# Reading a nanobody interface, edit by edit

The starting design is a nanobody modelled against a helix and neighbouring loops of its target, a winged helix-turn-helix transcriptional regulator from Verrucomicrobiaceae.

Target sequence: MSSSSRPCPALIARQASVFKALAHPGRMAMVHALADGPLPATQLATIAGCTPPTASRHLAVLRVAGVLRDERRGQQVFYHLSYPCVLSFAECIEHTEPDHQSSTPCCA

Starting nanobody: EVQLVESGGGQVETGGSLRLSCQASGSISSIRFMAWFRQRPGKEREFVATIIISSGVTTYGSSVKGRFTISRDNAKSTVYLQMNSLKPEDTAVYYCYAGLKSGNSWGQGTQVTVSS

Predicted structure:
């Protein structure tokens, strides 16, 4: 019986691609918005504060990485979180402060 | 249906401050996020700021970042826009917007005029 095994290279690459897709404030805002259920592309563009073409590129980045999936509802496309666990990691960052104490939290 | 009522607009000199309020009523539980847009004279309506109601996550337009702050009071179903260091180019009609589970709602707008 093996004592442990290392993640395979494909898993490491997939993990890296997910984190790369999340490495943008607008894309993270979209992810947070989807915590409460699916939203159409037009509302996600508003949440990210970007133009429709820019939002389309952000959504494609998230979808290709597997963070989101799309669902066609008539003339609209709604997006769903495929990886709700990304919010658990974001919550970990929120609750794990550096060793430097601050008088006011930054997330106002 | 959700109805939005803006208040707090007016006239102020360059460098001054104003605070806009937007109170939501009706099907408040359907609101996913609130936002402010503005329409400057002769320009198309543009994004100013958003706040996600459940998480408080905010996003700002580049021209207002660092000067404007969006905030919420969920108990009063109200969203605020604190506008500091105002410039003549901030002169616009400011609109409140609610993104709903399905659809959206717009306020009637409130005029902000910044004199030089």
């Amino acid at each position: 019986m093996s004592s442990s095994s290392r993640p395979c290279p494909a898993l490491i690459a997939r993990q890296a691609s997910v984190f790369k897709a999340l490495a943008h404030p607008g894309r993270m805002a979209m992810v947070h918005a989807l915590a409460d259920g699916p939203l159409p592309a037009t509302q996600l563009a508003t949440i990210a504060g970007c133009t429709p073409p820019t939002a389309s590129r952000h959504l494609a980045v998230l979808r290709v990485a597997g963070v989101l999936r799309d669902e066609r509802r008539g003339q609209q496309v709604f997006y769903h979180l495929s990886y709700p666990c990304v919010l658990s990691f974001a919550e970990c960052i929120e609750h794990t402060e550096p060793d430097h104490q601050s008088s006011t939290p930054c997330c106002a | 249906e959700v109805q939005l009522v803006e208040s707090g607009g007016g006239q102020v000199e360059t460098g001054g401050s104003l605070r806009l309020s937007c109170q939501a009523s009706g099907s408040i539980s359907s609101i996913r996020f609130m936002a402010w847009f503005r329409q400057r004279p002769g320009k198309e309506r543009e994004f100013v700021a958003t706040i996600i109601i459940s998480s408080g996550v905010t996003t700002y337009g580049s021209s207002v970042k660092g000067r404007f702050t969006i905030s919420r009071d969920n108990a009063k179903s109200t969203v605020y826009l604190q506008m500091n260091s105002l410039k003549p180019e901030d002169t616009a009609v400011y609109y409140c917007y609610a993104g709903l589970k399905s659809g959206n709602s717009w306020g009637q707008g409130t005029q902000v005029t910044v004199s030089s």

Numbering runs sequentially along each chain, without an antibody scheme. The nanobody's CDR1 loop lies across the target's Ala33 to Leu39 stretch and reaches Gln43, Thr46 and Ile47. CDR2 meets target residues including His32, Asp36 and Ile47, while the CDR3 backbone hydrogen-bonds to the target's Gln43.

All structures here are computed, and every outcome comes from comparing predictions rather than measurements. Each candidate is made from the baseline, the best design so far, and judged against it. Edited residues always belong to the nanobody, and their contact partners to the target.

## 1. Positions 50 and 103

Q: Thr50 in CDR2 rests against Thr46 and Ile47 and hydrogen-bonds to the Ile47 backbone. In CDR3, Gly103's backbone bonds to Gln43. What follows from serine in place of Thr50 and asparagine in place of Gly103?

A: The candidate is predicted to bind more tightly and becomes the baseline. The hydrogen bonds survive, Ser50 lets go of Thr46, and the nanobody's Ser102 now meets the target's Phe78. That added contact may help, though neither edit can be credited alone.

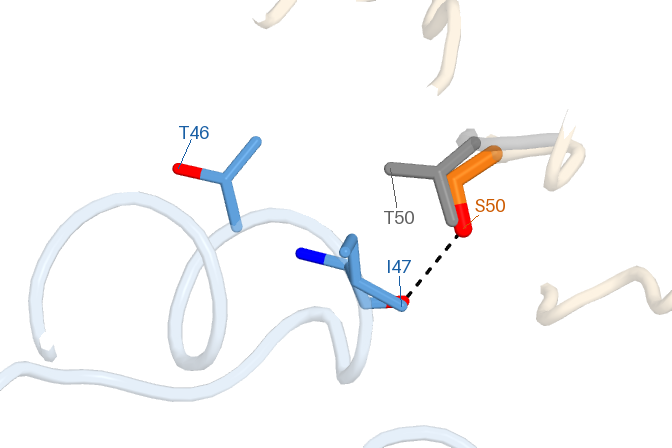
Serine in place of Thr50 near Thr46 and Ile47, with the old side chain gray, the new one orange and target residues blue. The close-ups each come from a single predicted structure, whose polar contacts are dashed; the description keeps to bonds found in a majority of the models.

## 2. Positions 32 and 59

Q: Arg32 in CDR1 hydrogen-bonds to the backbone of Ala33, Gly37 and Pro38 and lies along Asp36, Gly37 and Leu39. Thr59 in CDR2 bonds to the Ile47 backbone and touches Ala48. What about proline in place of Arg32 and alanine in place of Thr59?

A: By the model, this candidate is far less likely to bind, and it is dropped. No reliable placement emerges. Both edits remove side-chain hydrogen-bond donors, so either could be responsible.

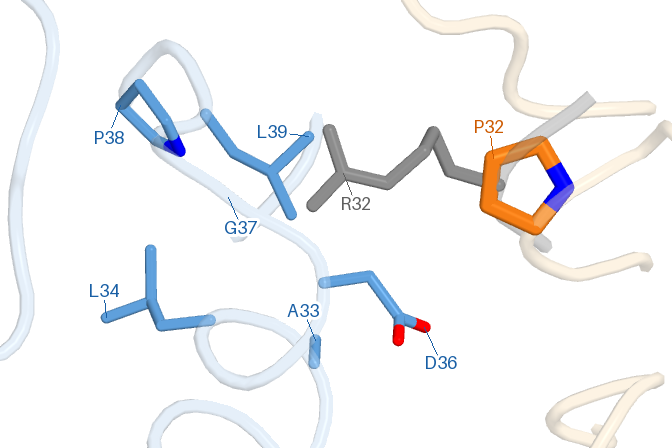
Proline in place of Arg32, beside the target's Ala33, Leu34 and Asp36 to Leu39.

## 3. Positions 28 and 100

Q: Ile28 in CDR1 has no lasting target contact, and Leu100 in CDR3 only grazes Leu39 and Gln43. How does valine in place of Ile28 fare, with phenylalanine in place of Leu100?

A: Predicted binding is about the same, so the baseline stays. Val28 remains clear of the target, and Phe100 bonds to Gln43 through its backbone, with no evident net gain.

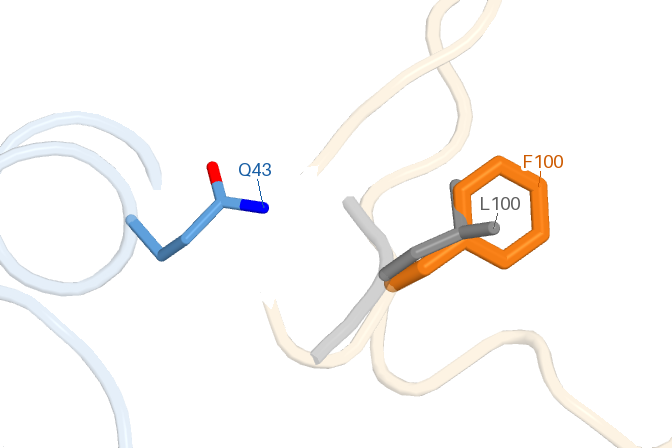
Phenylalanine in place of Leu100, near the target's Gln43.

## 4. Positions 33 and 100

Q: Phe33 in CDR1 sits against Gln43, Thr46 and Ile47, while Leu100 brushes Leu39 and Gln43. What happens with methionine in place of Phe33 and glutamine in place of Leu100?

A: The pair is predicted to destabilize the complex severely and is discarded. The model cannot place the nanobody with confidence. Flexible methionine may be a poor substitute for a flat ring, although Gln100 could contribute.

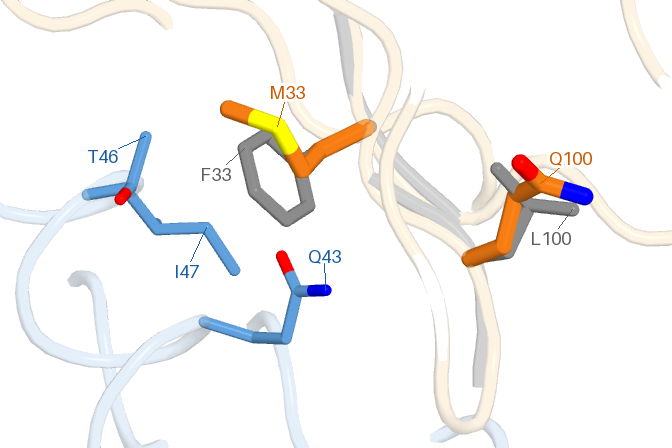
Methionine in place of Phe33 and glutamine in place of Leu100, overlaid on the baseline pose by Gln43, Thr46 and Ile47.

## 5. Positions 54 and 100

Q: Ser54 in CDR2 hydrogen-bonds to Asp36, and Leu100 skims Leu39 and Gln43. What do we expect of tryptophan in place of Ser54 and tyrosine in place of Leu100?

A: This is expected to be a much weaker binder, and the baseline holds. Its position on the target is uncertain. Since the similar phenylalanine is tolerated at 100, bulky tryptophan beside Asp36 is the likelier cause.

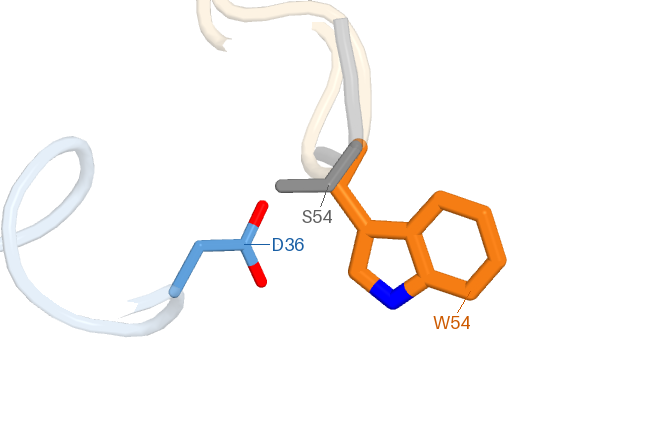
Tryptophan in place of Ser54, next to the target's Asp36.

## 6. Position 50

Q: Ser50 touches Ile47 and hydrogen-bonds to its backbone. How does histidine in place of Ser50 compare?

A: It is far inferior by the score and is set aside. No convincing arrangement is found. Serine and threonine both fit here, which suggests room for a small hydroxyl side chain but not a ring.

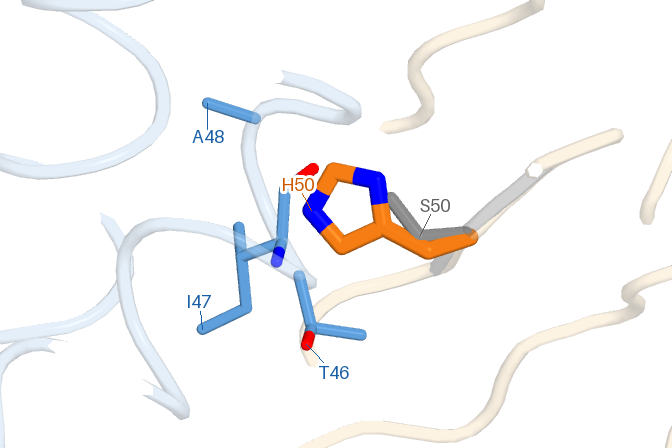
Histidine in place of Ser50, overlaid on the baseline pose beside Thr46, Ile47 and Ala48.

## 7. Positions 32 and 33

Q: Arg32 bonds to the target backbone around Gly37, and Phe33 covers Gln43, Thr46 and Ile47. What comes of lysine in place of Arg32 and glycine in place of Phe33?

A: The candidate is predicted to bind far more weakly and is not kept. The model settles on no dependable complex. Lysine keeps the charge but lacks arginine's branched array of donors, and glycine removes the ring, so either may be costly.

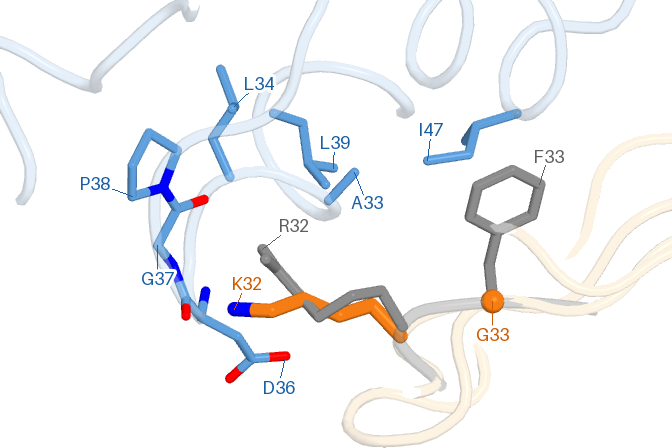
Lysine in place of Arg32 and glycine in place of Phe33, overlaid on the baseline pose near Ala33, Asp36 to Leu39 and Ile47.

## 8. Positions 54 and 102

Q: Ser54 bonds to Asp36, and Ser102 in CDR3 leans on Phe78. What is the effect of asparagine in place of Ser54 and tyrosine in place of Ser102?

A: The two designs are roughly level by the score, so the baseline is retained. Asn54 keeps the Asp36 bond and nestles against that residue. Tyr102 stays on Phe78 and hydrogen-bonds to Arg73. Extra contacts need not improve a prediction.

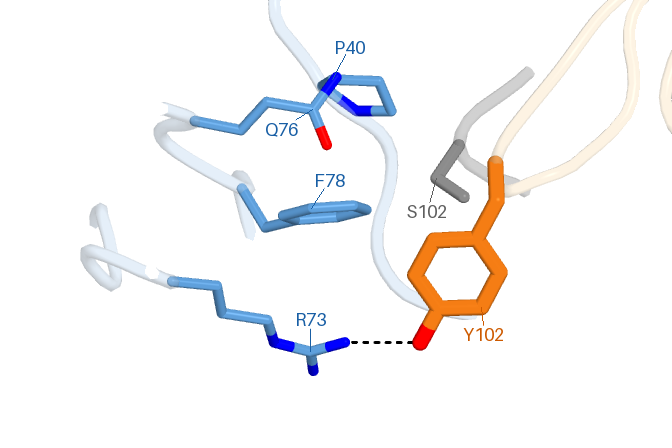
Tyrosine in place of Ser102, among the target's Pro40, Arg73, Gln76 and Phe78.

## 9. Position 99

Q: Gly99 in CDR3 makes only glancing contact with Gln43. What does aspartate in place of Gly99 do?

A: The edit is predicted to destabilize the complex greatly and is left behind. The nanobody has no trustworthy placement. There may be little room for a side chain, or the loop may need glycine's backbone freedom.

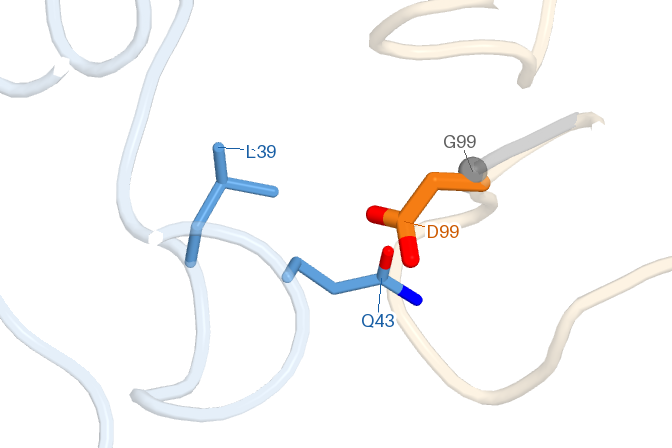
Aspartate in place of Gly99, overlaid on the baseline pose near Leu39 and Gln43.

## 10. Positions 100 and 104

Q: Leu100 lightly touches Leu39 and Gln43, and Asn104, also in CDR3, grazes Gln43. What about phenylalanine in place of Leu100 and serine in place of Asn104?

A: This is expected to be a stronger binder, and it becomes the baseline. Phe100's backbone bonds to Gln43, which Ser104 only brushes. The same bond brings no net gain in candidate 3, so Ser104 or the combination may matter, but the contacts do not show how.

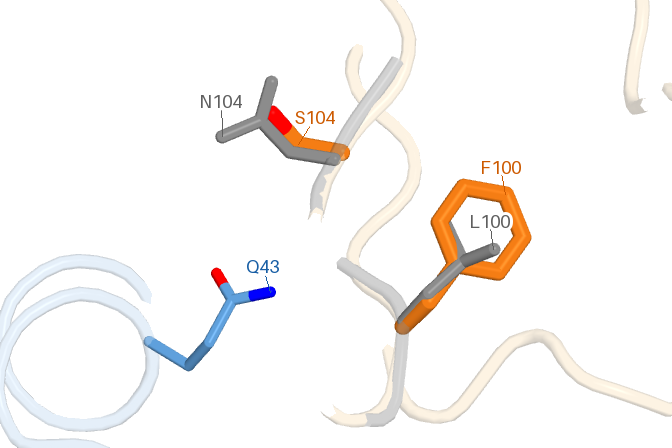
Phenylalanine in place of Leu100 and serine in place of Asn104, near the target's Gln43.

## 11. Positions 52 and 101

Q: Ile52 in CDR2 fits against His32, Ala33 and Ile47. Lys101 in CDR3 lies near Arg73, which is also positive. How do valine in place of Ile52 and arginine in place of Lys101 fare?

A: The model rates this candidate much less likely to bind, and the baseline stands. Val52 reaches only Ala33, while Arg101 still faces a like charge. Lost packing is the more visible explanation, though the edits are not separated.

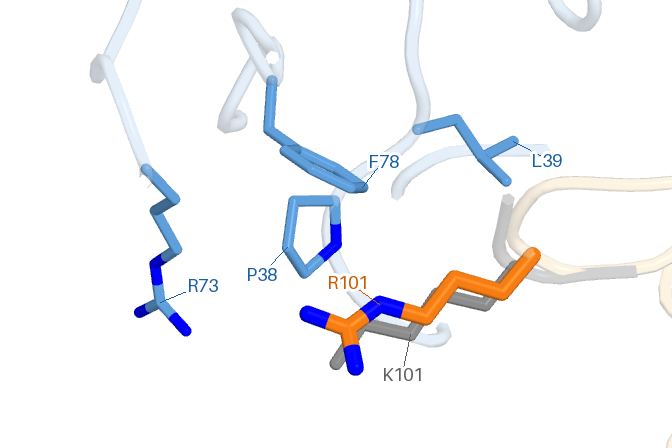
Arginine in place of Lys101, with the target's Pro38, Leu39, Arg73 and Phe78.

## 12. Positions 33 and 101

Q: Phe33 rests on Gln43, Thr46 and Ile47, and Lys101 sits close to Arg73. What follows from asparagine in place of Phe33 and tryptophan in place of Lys101?

A: The pair is predicted to bind much more weakly and is dropped. No clear binding position remains. Any relief of charge repulsion may be outweighed by the missing ring at 33 or the added bulk at 101.

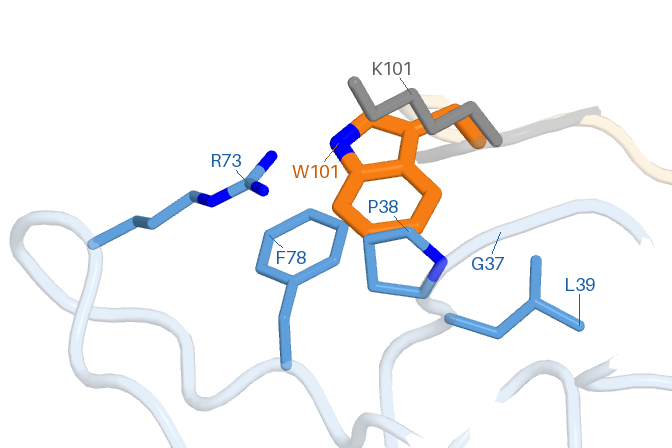
Tryptophan in place of Lys101, overlaid on the baseline pose near Gly37 to Leu39, Arg73 and Phe78.

## 13. Positions 99 and 103

Q: Gly99 grazes Gln43, and Asn103 bonds to it through the backbone. What happens with threonine in place of Gly99 and leucine in place of Asn103?

A: The result is greatly inferior by the score, leaving the baseline unchanged. The modelled placement is unreliable. As in candidate 9, replacing glycine is a plausible cause, though Leu103 may share the blame.

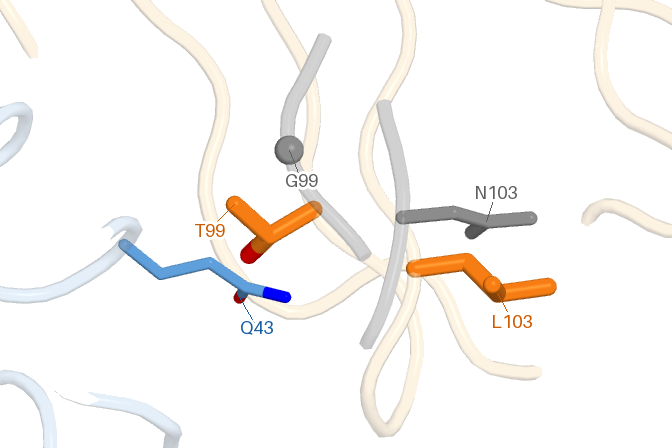
Threonine in place of Gly99 and leucine in place of Asn103, near the target's Gln43.

## 14. Position 97

Q: Tyr97, at the start of CDR3, hydrogen-bonds to Gln43 and presses against Thr46. What does glutamine in place of Tyr97 do?

A: It is predicted to stabilize the complex and is carried forward as the baseline. Yet Gln97 merely brushes Thr46, and the nanobody's Ser50 loses its packing against Ile47. The contacts do not explain this gain.

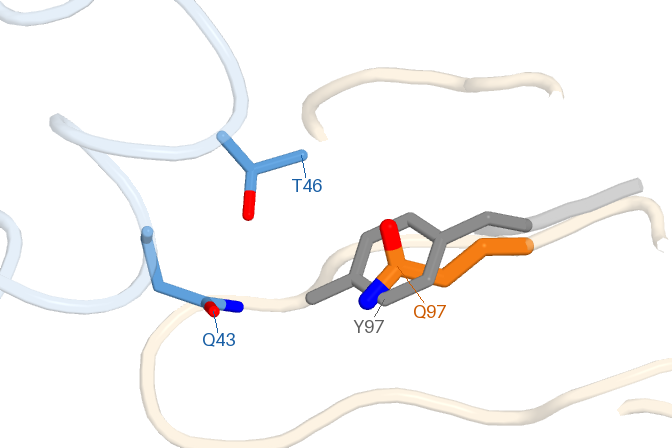
Glutamine in place of Tyr97, beside the target's Gln43 and Thr46.

## 15. Positions 32 and 103

Q: Arg32 bonds to the backbone of Ala33 and Gly37 and lies along Asp36, Gly37 and Leu39. Asn103's backbone bonds to Gln43. How do asparagine in place of Arg32 and lysine in place of Asn103 compare?

A: We expect a far weaker binder, so neither edit is kept. Asn32 bonds to Gln43 instead of arginine's partners. Lys103 keeps the backbone bond, and the nanobody's Lys101 takes over Phe100's link to Gln43. Losing arginine's reach is the likelier cause.

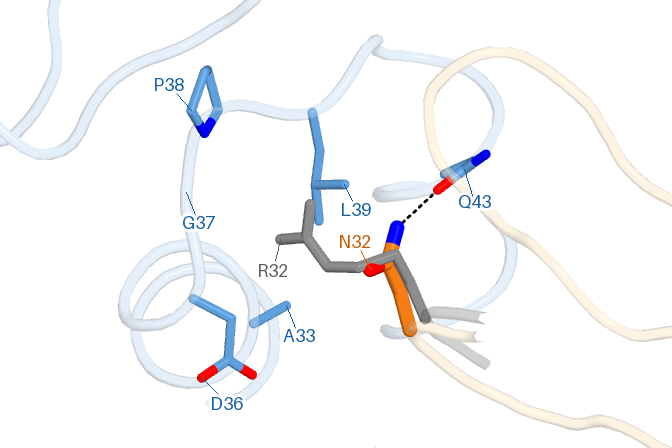
Asparagine in place of Arg32, with the target's Ala33, Asp36 to Leu39 and Gln43.

## 16. Position 33

Q: Phe33 lies against Gln43, Thr46 and Ile47. What is the effect of leucine in place of Phe33?

A: By the model, the candidate is far less likely to bind, and it is discarded. It cannot be placed with any certainty. This lone edit suggests that hydrophobicity is not enough and that the ring's size and shape matter, consistent with the methionine, glycine and asparagine candidates.

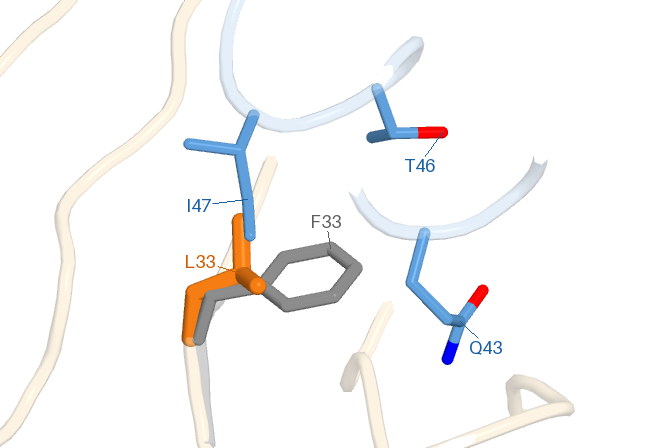
Leucine in place of Phe33, overlaid on the baseline pose by Gln43, Thr46 and Ile47.

## The best design

Candidate 14 is the best overall, carrying Ser50, Gln97, Phe100, Asn103 and Ser104. It is predicted to bind far more tightly than the starting nanobody, and its interface is modelled with confidence.

Final nanobody: EVQLVESGGGQVETGGSLRLSCQASGSISSIRFMAWFRQRPGKEREFVASIIISSGVTTYGSSVKGRFTISRDNAKSTVYLQMNSLKPEDTAVYYCQAGFKSNSSWGQGTQVTVSS

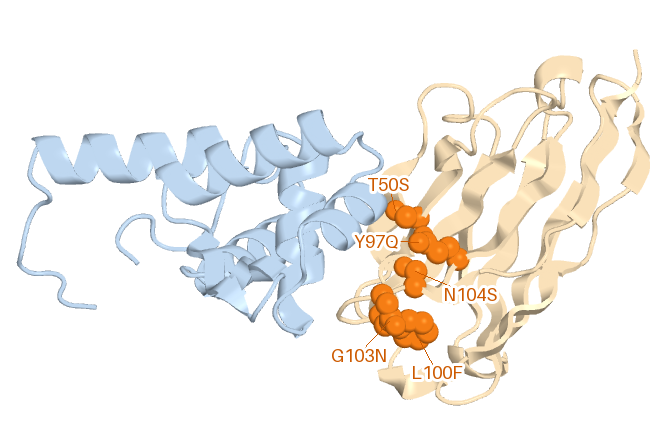
The final complex, with the target pale blue, the nanobody pale orange and side chains that differ from the start as orange spheres.

## What this target wants

The predictions favor phenylalanine at binder position 33, covering the target's Gln43, Thr46 and Ile47. They also appear to favor arginine at 32 for backbone hydrogen bonds and isoleucine at 52 for packing, although those positions change only in paired edits.

Binder position 50 suits a small hydroxyl side chain facing the target's Ile47 backbone, and 54 a compact polar one facing Asp36. The nanobody's Phe37, Phe47, Val57 and Thr59 complete that surface. In CDR3, the predictions favor glycine at 99, glutamine over tyrosine at 97, and the combination of Phe100, Asn103 and Ser104, with backbone bonds from 100 and 103 to the target's Gln43.

They argue against losing the ring at 33, shortening 32 or 52, enlarging 99, and placing a ring at 50 or, less certainly, at 54.